Side-chain substitutions in a minibinder against a Dyella CheY-like chemotaxis protein

The site examined on this CheY-like chemotaxis protein from Dyella mixes nonpolar side chains with acidic ones, mostly on helices and an adjoining loop. A binder has to cover the former without stranding the latter away from water. All structures and outcomes here are computational predictions, not experimental measurements.

Target sequence: MSAESPNADIGDQQPPRPRVLVVEDQDDVRAILCAMLEELGFEVMSAINADVAHALLAAGGRFDLLLTDVNMPGSFDGAQLAFLAREIDPNMMIVVASGRIDEAAGRLPADLSILRKPFGLEELVAVVGNRRHRPDEQASDVVA

Starting sequence of the 66-residue binder: SAANLSVAQRLKDLSQLLMGVYNGEPQMSIEGFEDFIEYLKESRARQAKPVAEIARRQLKEKRAAQ

Modelled complex:
Amino acid sequence: MSAESPNADIGDQQPPRPRVLVVEDQDDVRAILCAMLEELGFEVMSAINADVAHALLAAGGRFDLLLTDVNMPGSFDGAQLAFLAREIDPNMMIVVASGRIDEAAGRLPADLSILRKPFGLEELVAVVGNRRHRPDEQASDVVA
Amino acid sequence: SAANLSVAQRLKDLSQLLMGVYNGEPQMSIEGFEDFIEYLKESRARQAKPVAEIARRQLKEKRAAQ
């Protein structure tokens, strides 16, 4: 008679953490954002540019959240990445970080959130933690 | 518990660090930044370990009661 039972099944049954892909070319910013999102309960992966992020998505990586900078070096930028990500998974939440919102606004897909740089914890939490996707608010800044 | 307060404080510290980087402020030092990130990773590991130990103990107690 076995003296030990497998107890890993019950001890390991926790709700899956939401997954985020952080796309940021500055090493210090990327590390800080990853740490913040881990503390907020996300399982975090990161990419140094849009090319790497696209490769992860194209290889079948699934994420609940994409947080990407707009202006990054590479074959394409974060705005192009946002369009590709929306095509790959229409249900993925997309957040774009930009220091120049007026330049980015016409180049982004609808139904995403924009974080104005500089931002901190309150702005990040408002987008990721209390999130109902509200593209109308972003689009309604455009006068009809 | 004090561990829960540490999460809130770690997030506030990370937010201040992020704002400093965005504003072009010199980091305290590259070593200080790396030490802070390592501290956060260690704090998270310590919190996860006690929760996992509690869950395993409760499972053993449940099996013994059955």
């Amino acid at each position: 008679m076995s003296a030990e039972s497998p107890n890993a099944d019950i001890g390991d049954q926790q709700p899956p953490r939401p997954r985020v892909l952080v796309v940021e070319d500055q090493d210090d910013v990327r590390a800080i954002l990853c740490a913040m999102l881990e503390e907020l309960g996300f399982e975090v992966m990161s990419a140094i540019n849009a090319d790497v992020a696209h490769a992860l998505l194209a290889a079948g990586g699934r994420f609940d959240l994409l947080l990407t900078d707009v202006n990054m070096p590479g074959s394409f930028d974060g705005a192009q990445l946002a369009f590709l990500a929306r095509e790959i998974d229409p249900n993925m939440m997309i957040v774009v970080a930009s220091g120049r919102i007026d330049e980015a606004a016409g180049r982004l897909p609808a139904d995403l959130s924009i974080l104005r740089k500089p931002f901190g914890l309150e702005e990040l939490v408002a987008v990721v933690g209390n999130r109902r996707h509200r593209p109308d608010e972003q689009a309604s800044d455009v006068v009809a | 518990s004090a561990a829960n307060l540490s999460v809130a404080q770690r997030l506030k510290d990370l937010s201040q660090l992020l704002m400093g980087v965005y504003n072009g402020e010199p980091q305290m030092s590259i070593e200080g930044f790396e030490d802070f990130i390592e501290y956060l990773k260690e704090s998270r590991a310590r919190q996860a370990k006690p929760v996992a130990e509690i869950a395993r103990r409760q499972l053993k107690e449940k099996r013994a009661a059955q």

Each variant was made from and compared with the working design, the best-ranked sequence up to that point. Substitutions always refer to the binder. The starting design could not be placed on the target with confidence.

(1) L14I replaced a leucine in the binder's first helix, whose contacts were unknown, with its β-branched isomer. The variant ranked worse. Its placement was also uncertain, so no structural cause could be assigned.

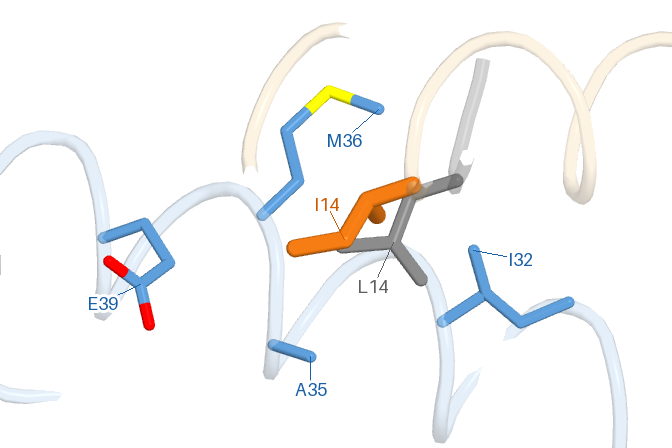
L14I near target Ile32, Ala35, Met36 and Glu39, with the old side chain in gray, the new one in orange and target residues in blue. Here and below, any dashes link polar atoms that lie close in one sampled model; some don't hold up in repeat predictions, and the text doesn't count them.

(2) Y22N exchanged an aromatic ring in the same helix, likewise without assignable partners, for a small amide. The calculation disfavored it, and no dependable model of the complex emerged to show why.

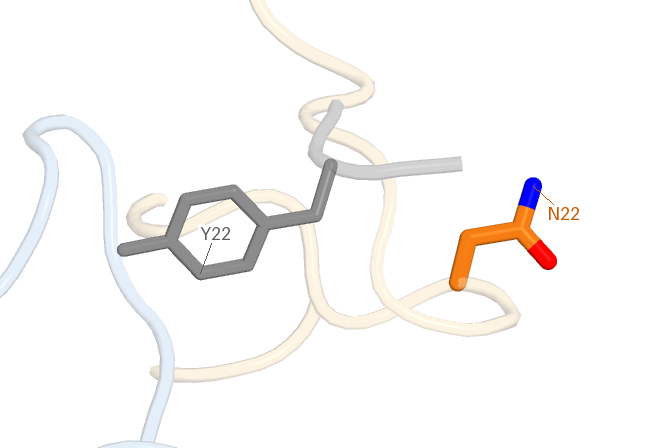
Y22N, with the old binder laid onto the new pose and no target residue near enough to draw.

(3) V21R put a long, positively charged side chain in place of a first-helix valine whose contacts were undetermined. Binding was predicted to weaken. The binder's position on the target remained unresolved.

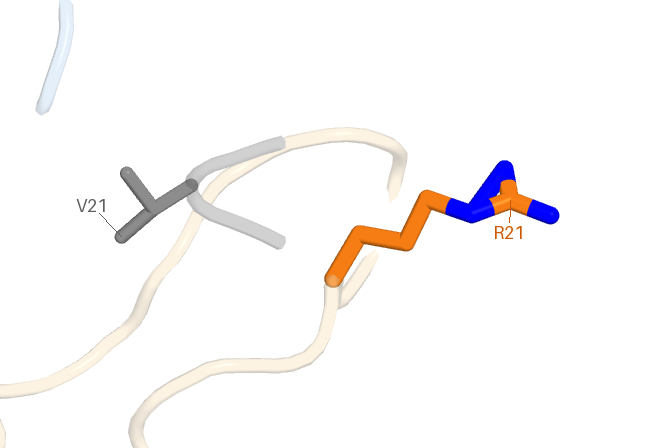
V21R, with the earlier binder superimposed on the new pose and no target residue within drawing range.

(4) L17G removed the side chain of another first-helix leucine with no established partners. This was predicted to impair binding. Glycine offers little packing surface and tends to destabilize helices, but neither explanation could be checked without a reliable pose.

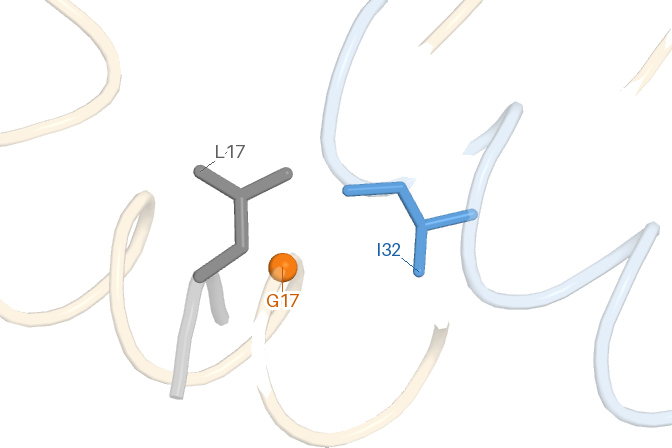
L17G beside target Ile32.

(5) F33I converted a phenylalanine in the second helix, also of unknown contacts, to isoleucine. The variant ranked far better and became the working design. The binder now had a credible pose, in which its Ile33 lay against target Ile32. A compact aliphatic group may have let the helices settle against the target where the ring did not, although the starting pose was too uncertain to confirm this.

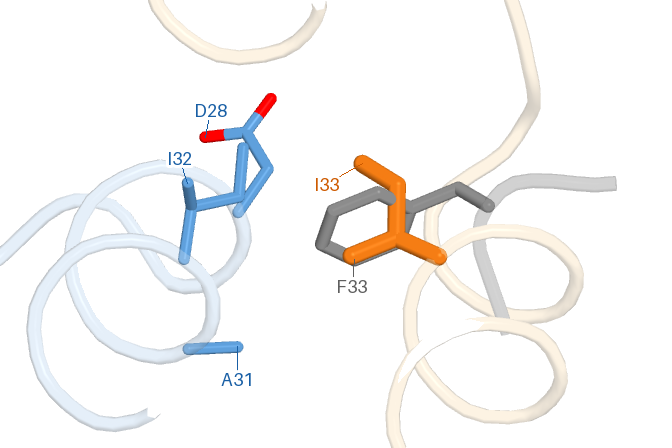
F33I with target Asp28, Ala31 and Ile32.

(6) M19R altered a first-helix methionine that rested on Pro118 and Phe119 of the target loop. It was predicted to diminish binding. The arginine touched target Phe119 and Gly120 and formed a salt bridge with Glu123, but no longer reached Pro118. The new ion pair apparently did not repay the loss of methionine's nonpolar fit against the loop.

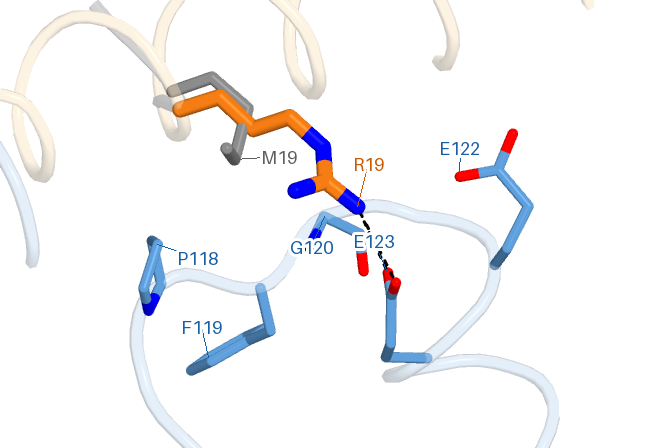
M19R with target Pro118, Phe119, Gly120, Glu122 and Glu123.

(7) I33T introduced a smaller, hydroxyl-bearing residue where the binder's isoleucine met target Ile32. The calculation strongly disfavored it. Threonine kept that contact, but the pose shifted and binder Met19 gained contact with target Gly120. The position probably needed more hydrocarbon than threonine could supply, and a hydroxyl makes a poor partner for an isoleucine side chain.

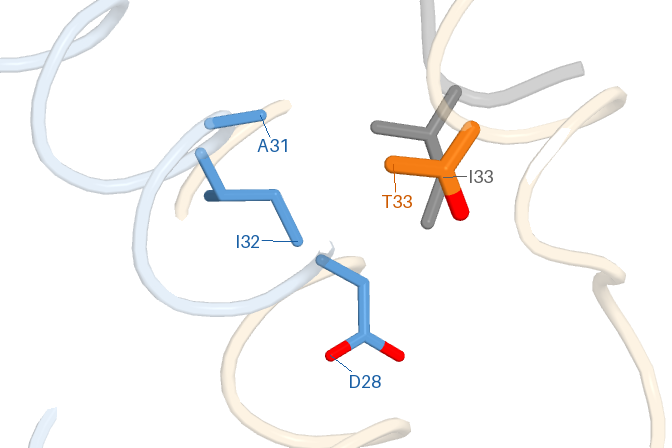
I33T with target Asp28, Ala31 and Ile32.

(8) L11F enlarged a first-helix leucine that nestled among target Met36, Glu39, Leu40 and Leu121. Much weaker binding was predicted. Phenylalanine retained these partners except Met36, while binder Leu18 picked up Met36 and binder Val21 met target Val29. Being hydrophobic was evidently insufficient, and the flat, rigid ring likely fitted this patch less well than leucine.

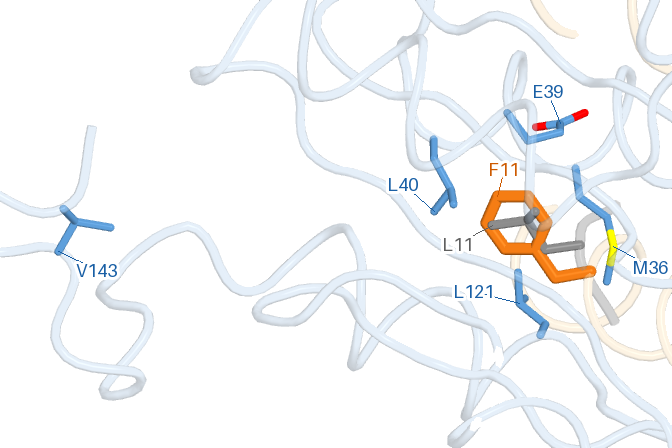
L11F with target Met36, Glu39, Leu40, Leu121 and Val143.

(9) L18E placed a carboxylate at a first-helix position that had covered target Val29, Ile32 and Phe119. The variant ranked far worse and could no longer be positioned with confidence. Burying a charge against these nonpolar residues would be costly, and the site's own acidity may have added repulsion.

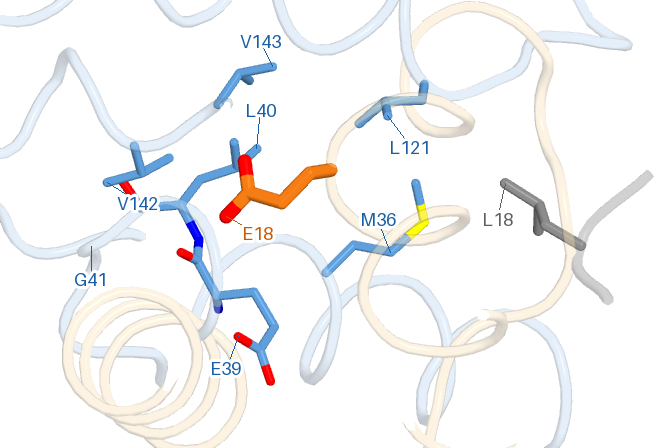
L18E, with the variant laid onto the earlier design's pose and target residues including Met36, Glu39, Leu40 and Leu121 drawn.

(10) L11N substituted a short amide for the leucine contacting target Met36, Glu39, Leu40 and Leu121. It was predicted to impair binding. Asparagine reached only Leu121, and binder Leu18 again took up Met36. The smaller, polar side chain presumably left much of the patch poorly covered.

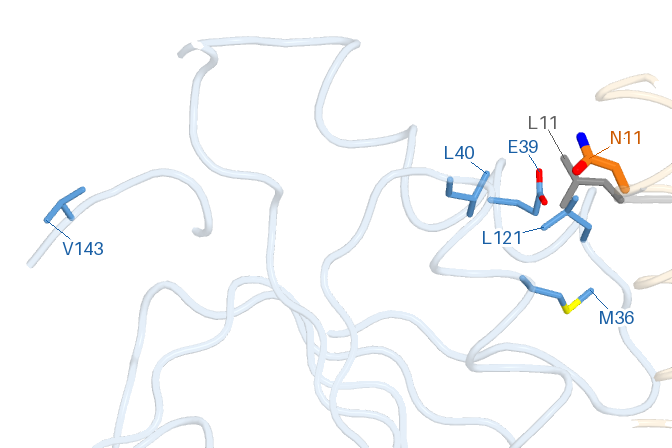
L11N with target Met36, Glu39, Leu40, Leu121 and Val143.

(11) L11K gave the same leucine position, close to target Glu39 as well as Met36, Leu40 and Leu121, a flexible cationic side chain. This variant ranked worse. Lysine touched only Leu121 and made no salt bridge with Glu39. Binder Leu18 gained target Met36, but binder Leu14 lost target Ile32, suggesting that the disturbance spread along the helix.

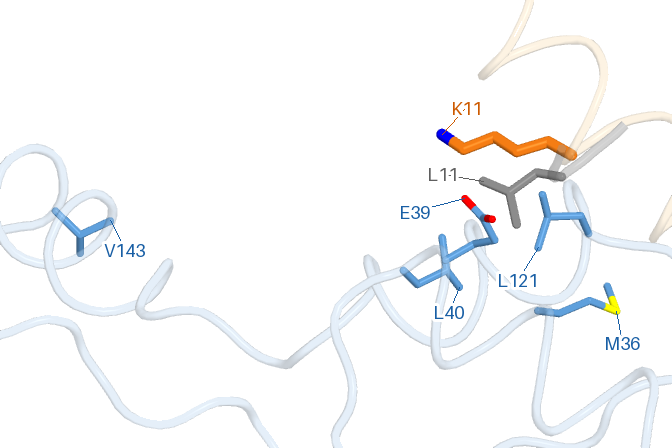
L11K with target Met36, Glu39, Leu40, Leu121 and Val143.

(12) I33V trimmed one carbon from the binder residue lying against target Ile32. The calculation disfavored the change, though less than it had threonine. Valine preserved the contact, binder Met19 reached target Gly120, and binder Lys41 formed a salt bridge with target Glu38. Taken with the phenylalanine and threonine results, this pointed to a preference for an aliphatic side chain of isoleucine's size.

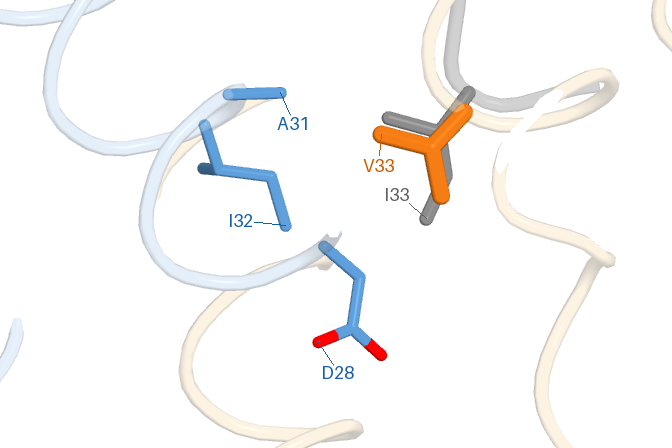
I33V with target Asp28, Ala31 and Ile32.

(13) L18Q installed a neutral amide in place of the leucine covering target Val29, Ile32 and Phe119. Binding was predicted to be much weaker. As with glutamate, the pose became unreliable. Since glutamine is uncharged, the shared problem was probably the replacement of nonpolar packing with a polar group, rather than charge alone.

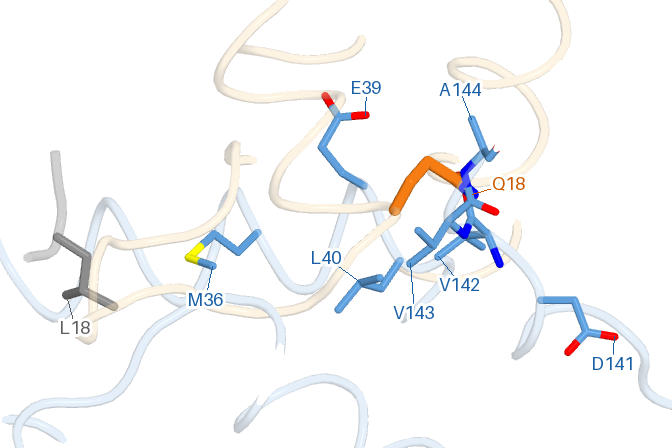
L18Q, with the variant superimposed on the earlier design's pose and target residues including Met36, Glu39 and Leu40 drawn.

(14) D13Y replaced a first-helix aspartate that had no persistent contact with the target. The substitution was predicted to improve binding and was carried forward alongside F33I. Tyrosine had no lasting partner on the target either, so the contacts did not explain the gain. Removal of a negative charge near an acidic site, or stabilization of the binder itself, might have contributed.

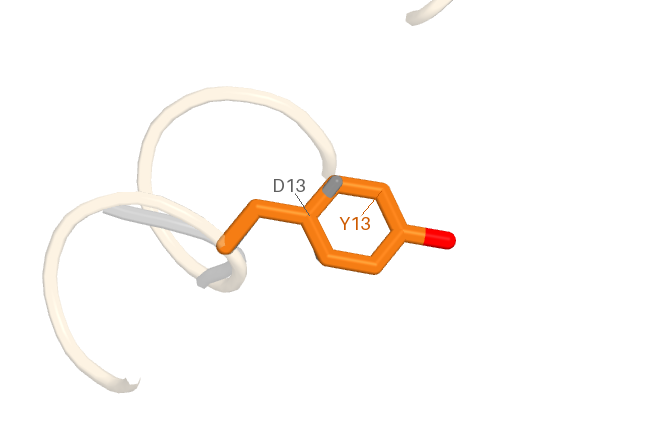
D13Y, with no target residue close enough to be drawn.

(15) V7R lengthened, and added positive charge to, a first-helix residue that only grazed target Glu39. A large boost in binding was predicted, and this variant became the working design. The arginine hydrogen-bonded to the backbone of Glu39. Binder Gln47 gained target Cys34 and Ala35, binder Leu18 exchanged target Leu33 for Val29, and binder Ile30 left target Asp27 and Asp28. Arginine's reach probably supplied a polar anchor that valine could not, and the adjusted packing may have shared in the benefit.

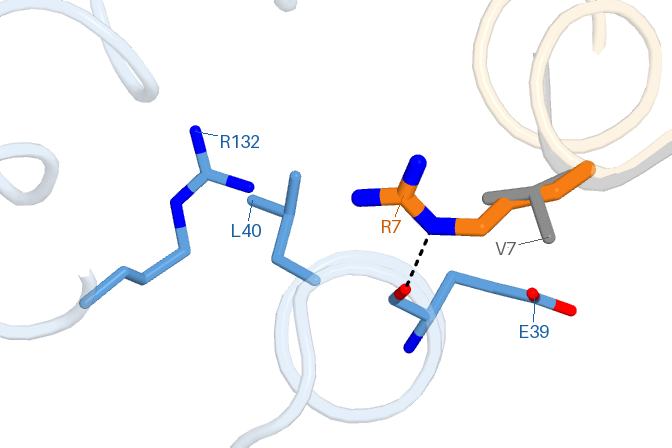
V7R with target Glu39, Leu40 and Arg132.

(16) L11K was made again, now with binder Tyr13 and Arg7 present and the leucine still contacting target Met36, Glu39, Leu40 and Leu121. The variant ranked far worse. Lysine again kept only Leu121, binder Leu18 gained target Met36 and binder Leu14 lost target Ile32, and this time the pose shifted. The nearby arginine thus did not appear to relieve the need for leucine's packing.

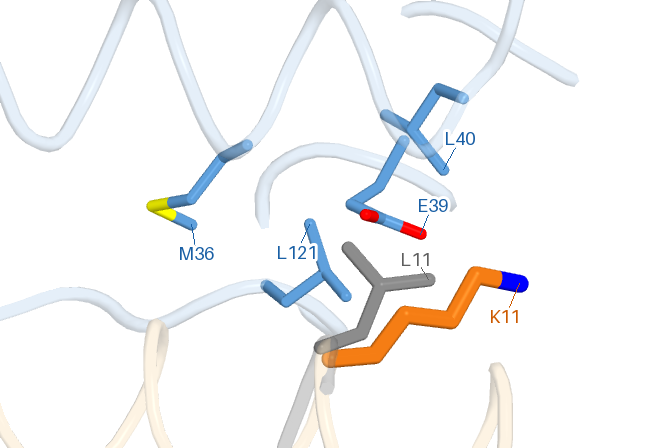
L11K with target Met36, Glu39, Leu40 and Leu121.

(17) V51A shortened a third-helix valine that brushed target Ala31, Ile32 and Ala35. It was predicted to diminish binding greatly. Alanine held no steady contact, and the binder moved. Its Gln47 lost target Cys34 and Ala35 and its Leu18 lost Val29, while its Met19 gained Gly120 and its Ile30 returned to Asp27 and Asp28. Despite making only light contact, valine may have acted as a spacer or supported the binder's own helix packing.

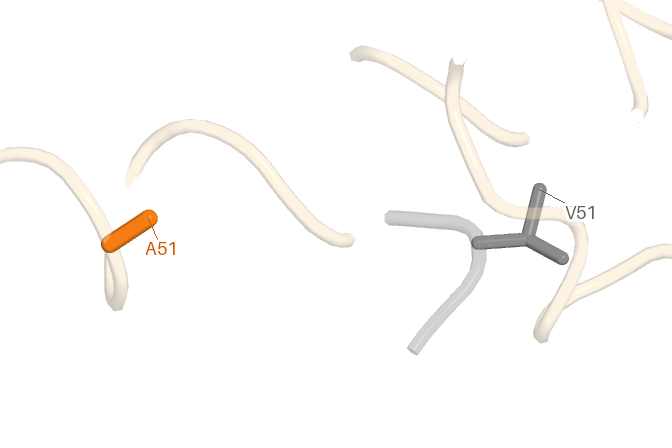
V51A, with the old binder laid onto the new pose and no target residue near enough to draw.

(18) R10S changed a first-helix arginine that both lay along target Glu39 and formed a salt bridge with it. The calculation strongly disfavored this variant. Serine still touched Glu39 but could not pair with its charge. Binder Leu17 lost target Ile32, binder Gln47 lost Cys34, binder Leu18 moved from Val29 to Leu33, and binder Ile30 regained Asp27 and Asp28. The salt bridge therefore seemed to help hold the wider interface in register.

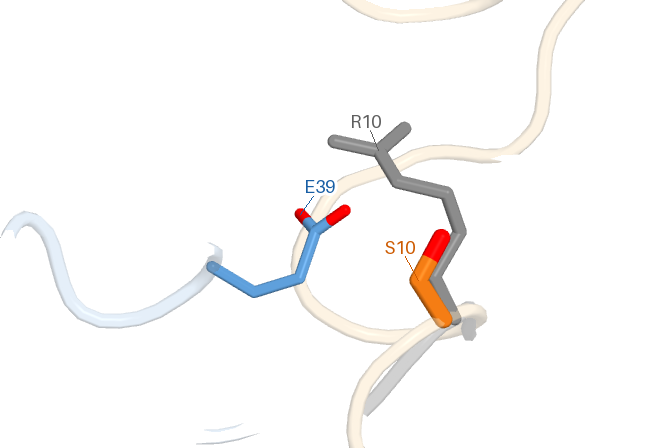
R10S beside target Glu39.

The best design overall was variant 15, carrying F33I, D13Y and V7R. It ranked far better than the start, and its interface was modelled with confidence.

Final sequence: SAANLSRAQRLKYLSQLLMGVYNGEPQMSIEGIEDFIEYLKESRARQAKPVAEIARRQLKEKRAAQ

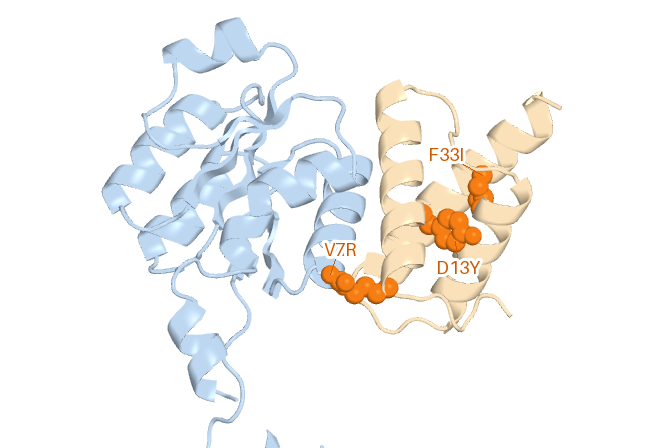
The final complex, with the target in pale blue, the binder in pale orange and the side chains that differ from the start as orange spheres.

The predictions favored a nonpolar face on the binder's first helix, bordered by polar anchors. Binder Leu11 covered target Met36, Glu39, Leu40 and Leu121, and Leu18 covered Val29 and Ile32. Binder Leu14 and Leu17 also met target Ile32, while Met19 and Tyr22 lay on the Pro118–Phe119 loop. At one edge, the calculation favored binder arginines around target Glu39, with Arg10 pairing with its side chain and Arg7 bonding to its backbone. The final model also showed a salt bridge from binder Arg57 to target Asp28, and hydrogen bonds from binder Ser15 and Arg46 to the backbones of target Leu121 and Val44, none of which was tested by substitution.

The calculation also preferred isoleucine at binder position 33, valine at 51 and tyrosine at 13, although none was among the final model's main contacts. It argued against polar or charged residues at 11 and 18, an aromatic ring at 11 or 33, smaller side chains at 33 or 51, loss of the arginine at 10, and trading methionine's packing at 19 for a salt bridge.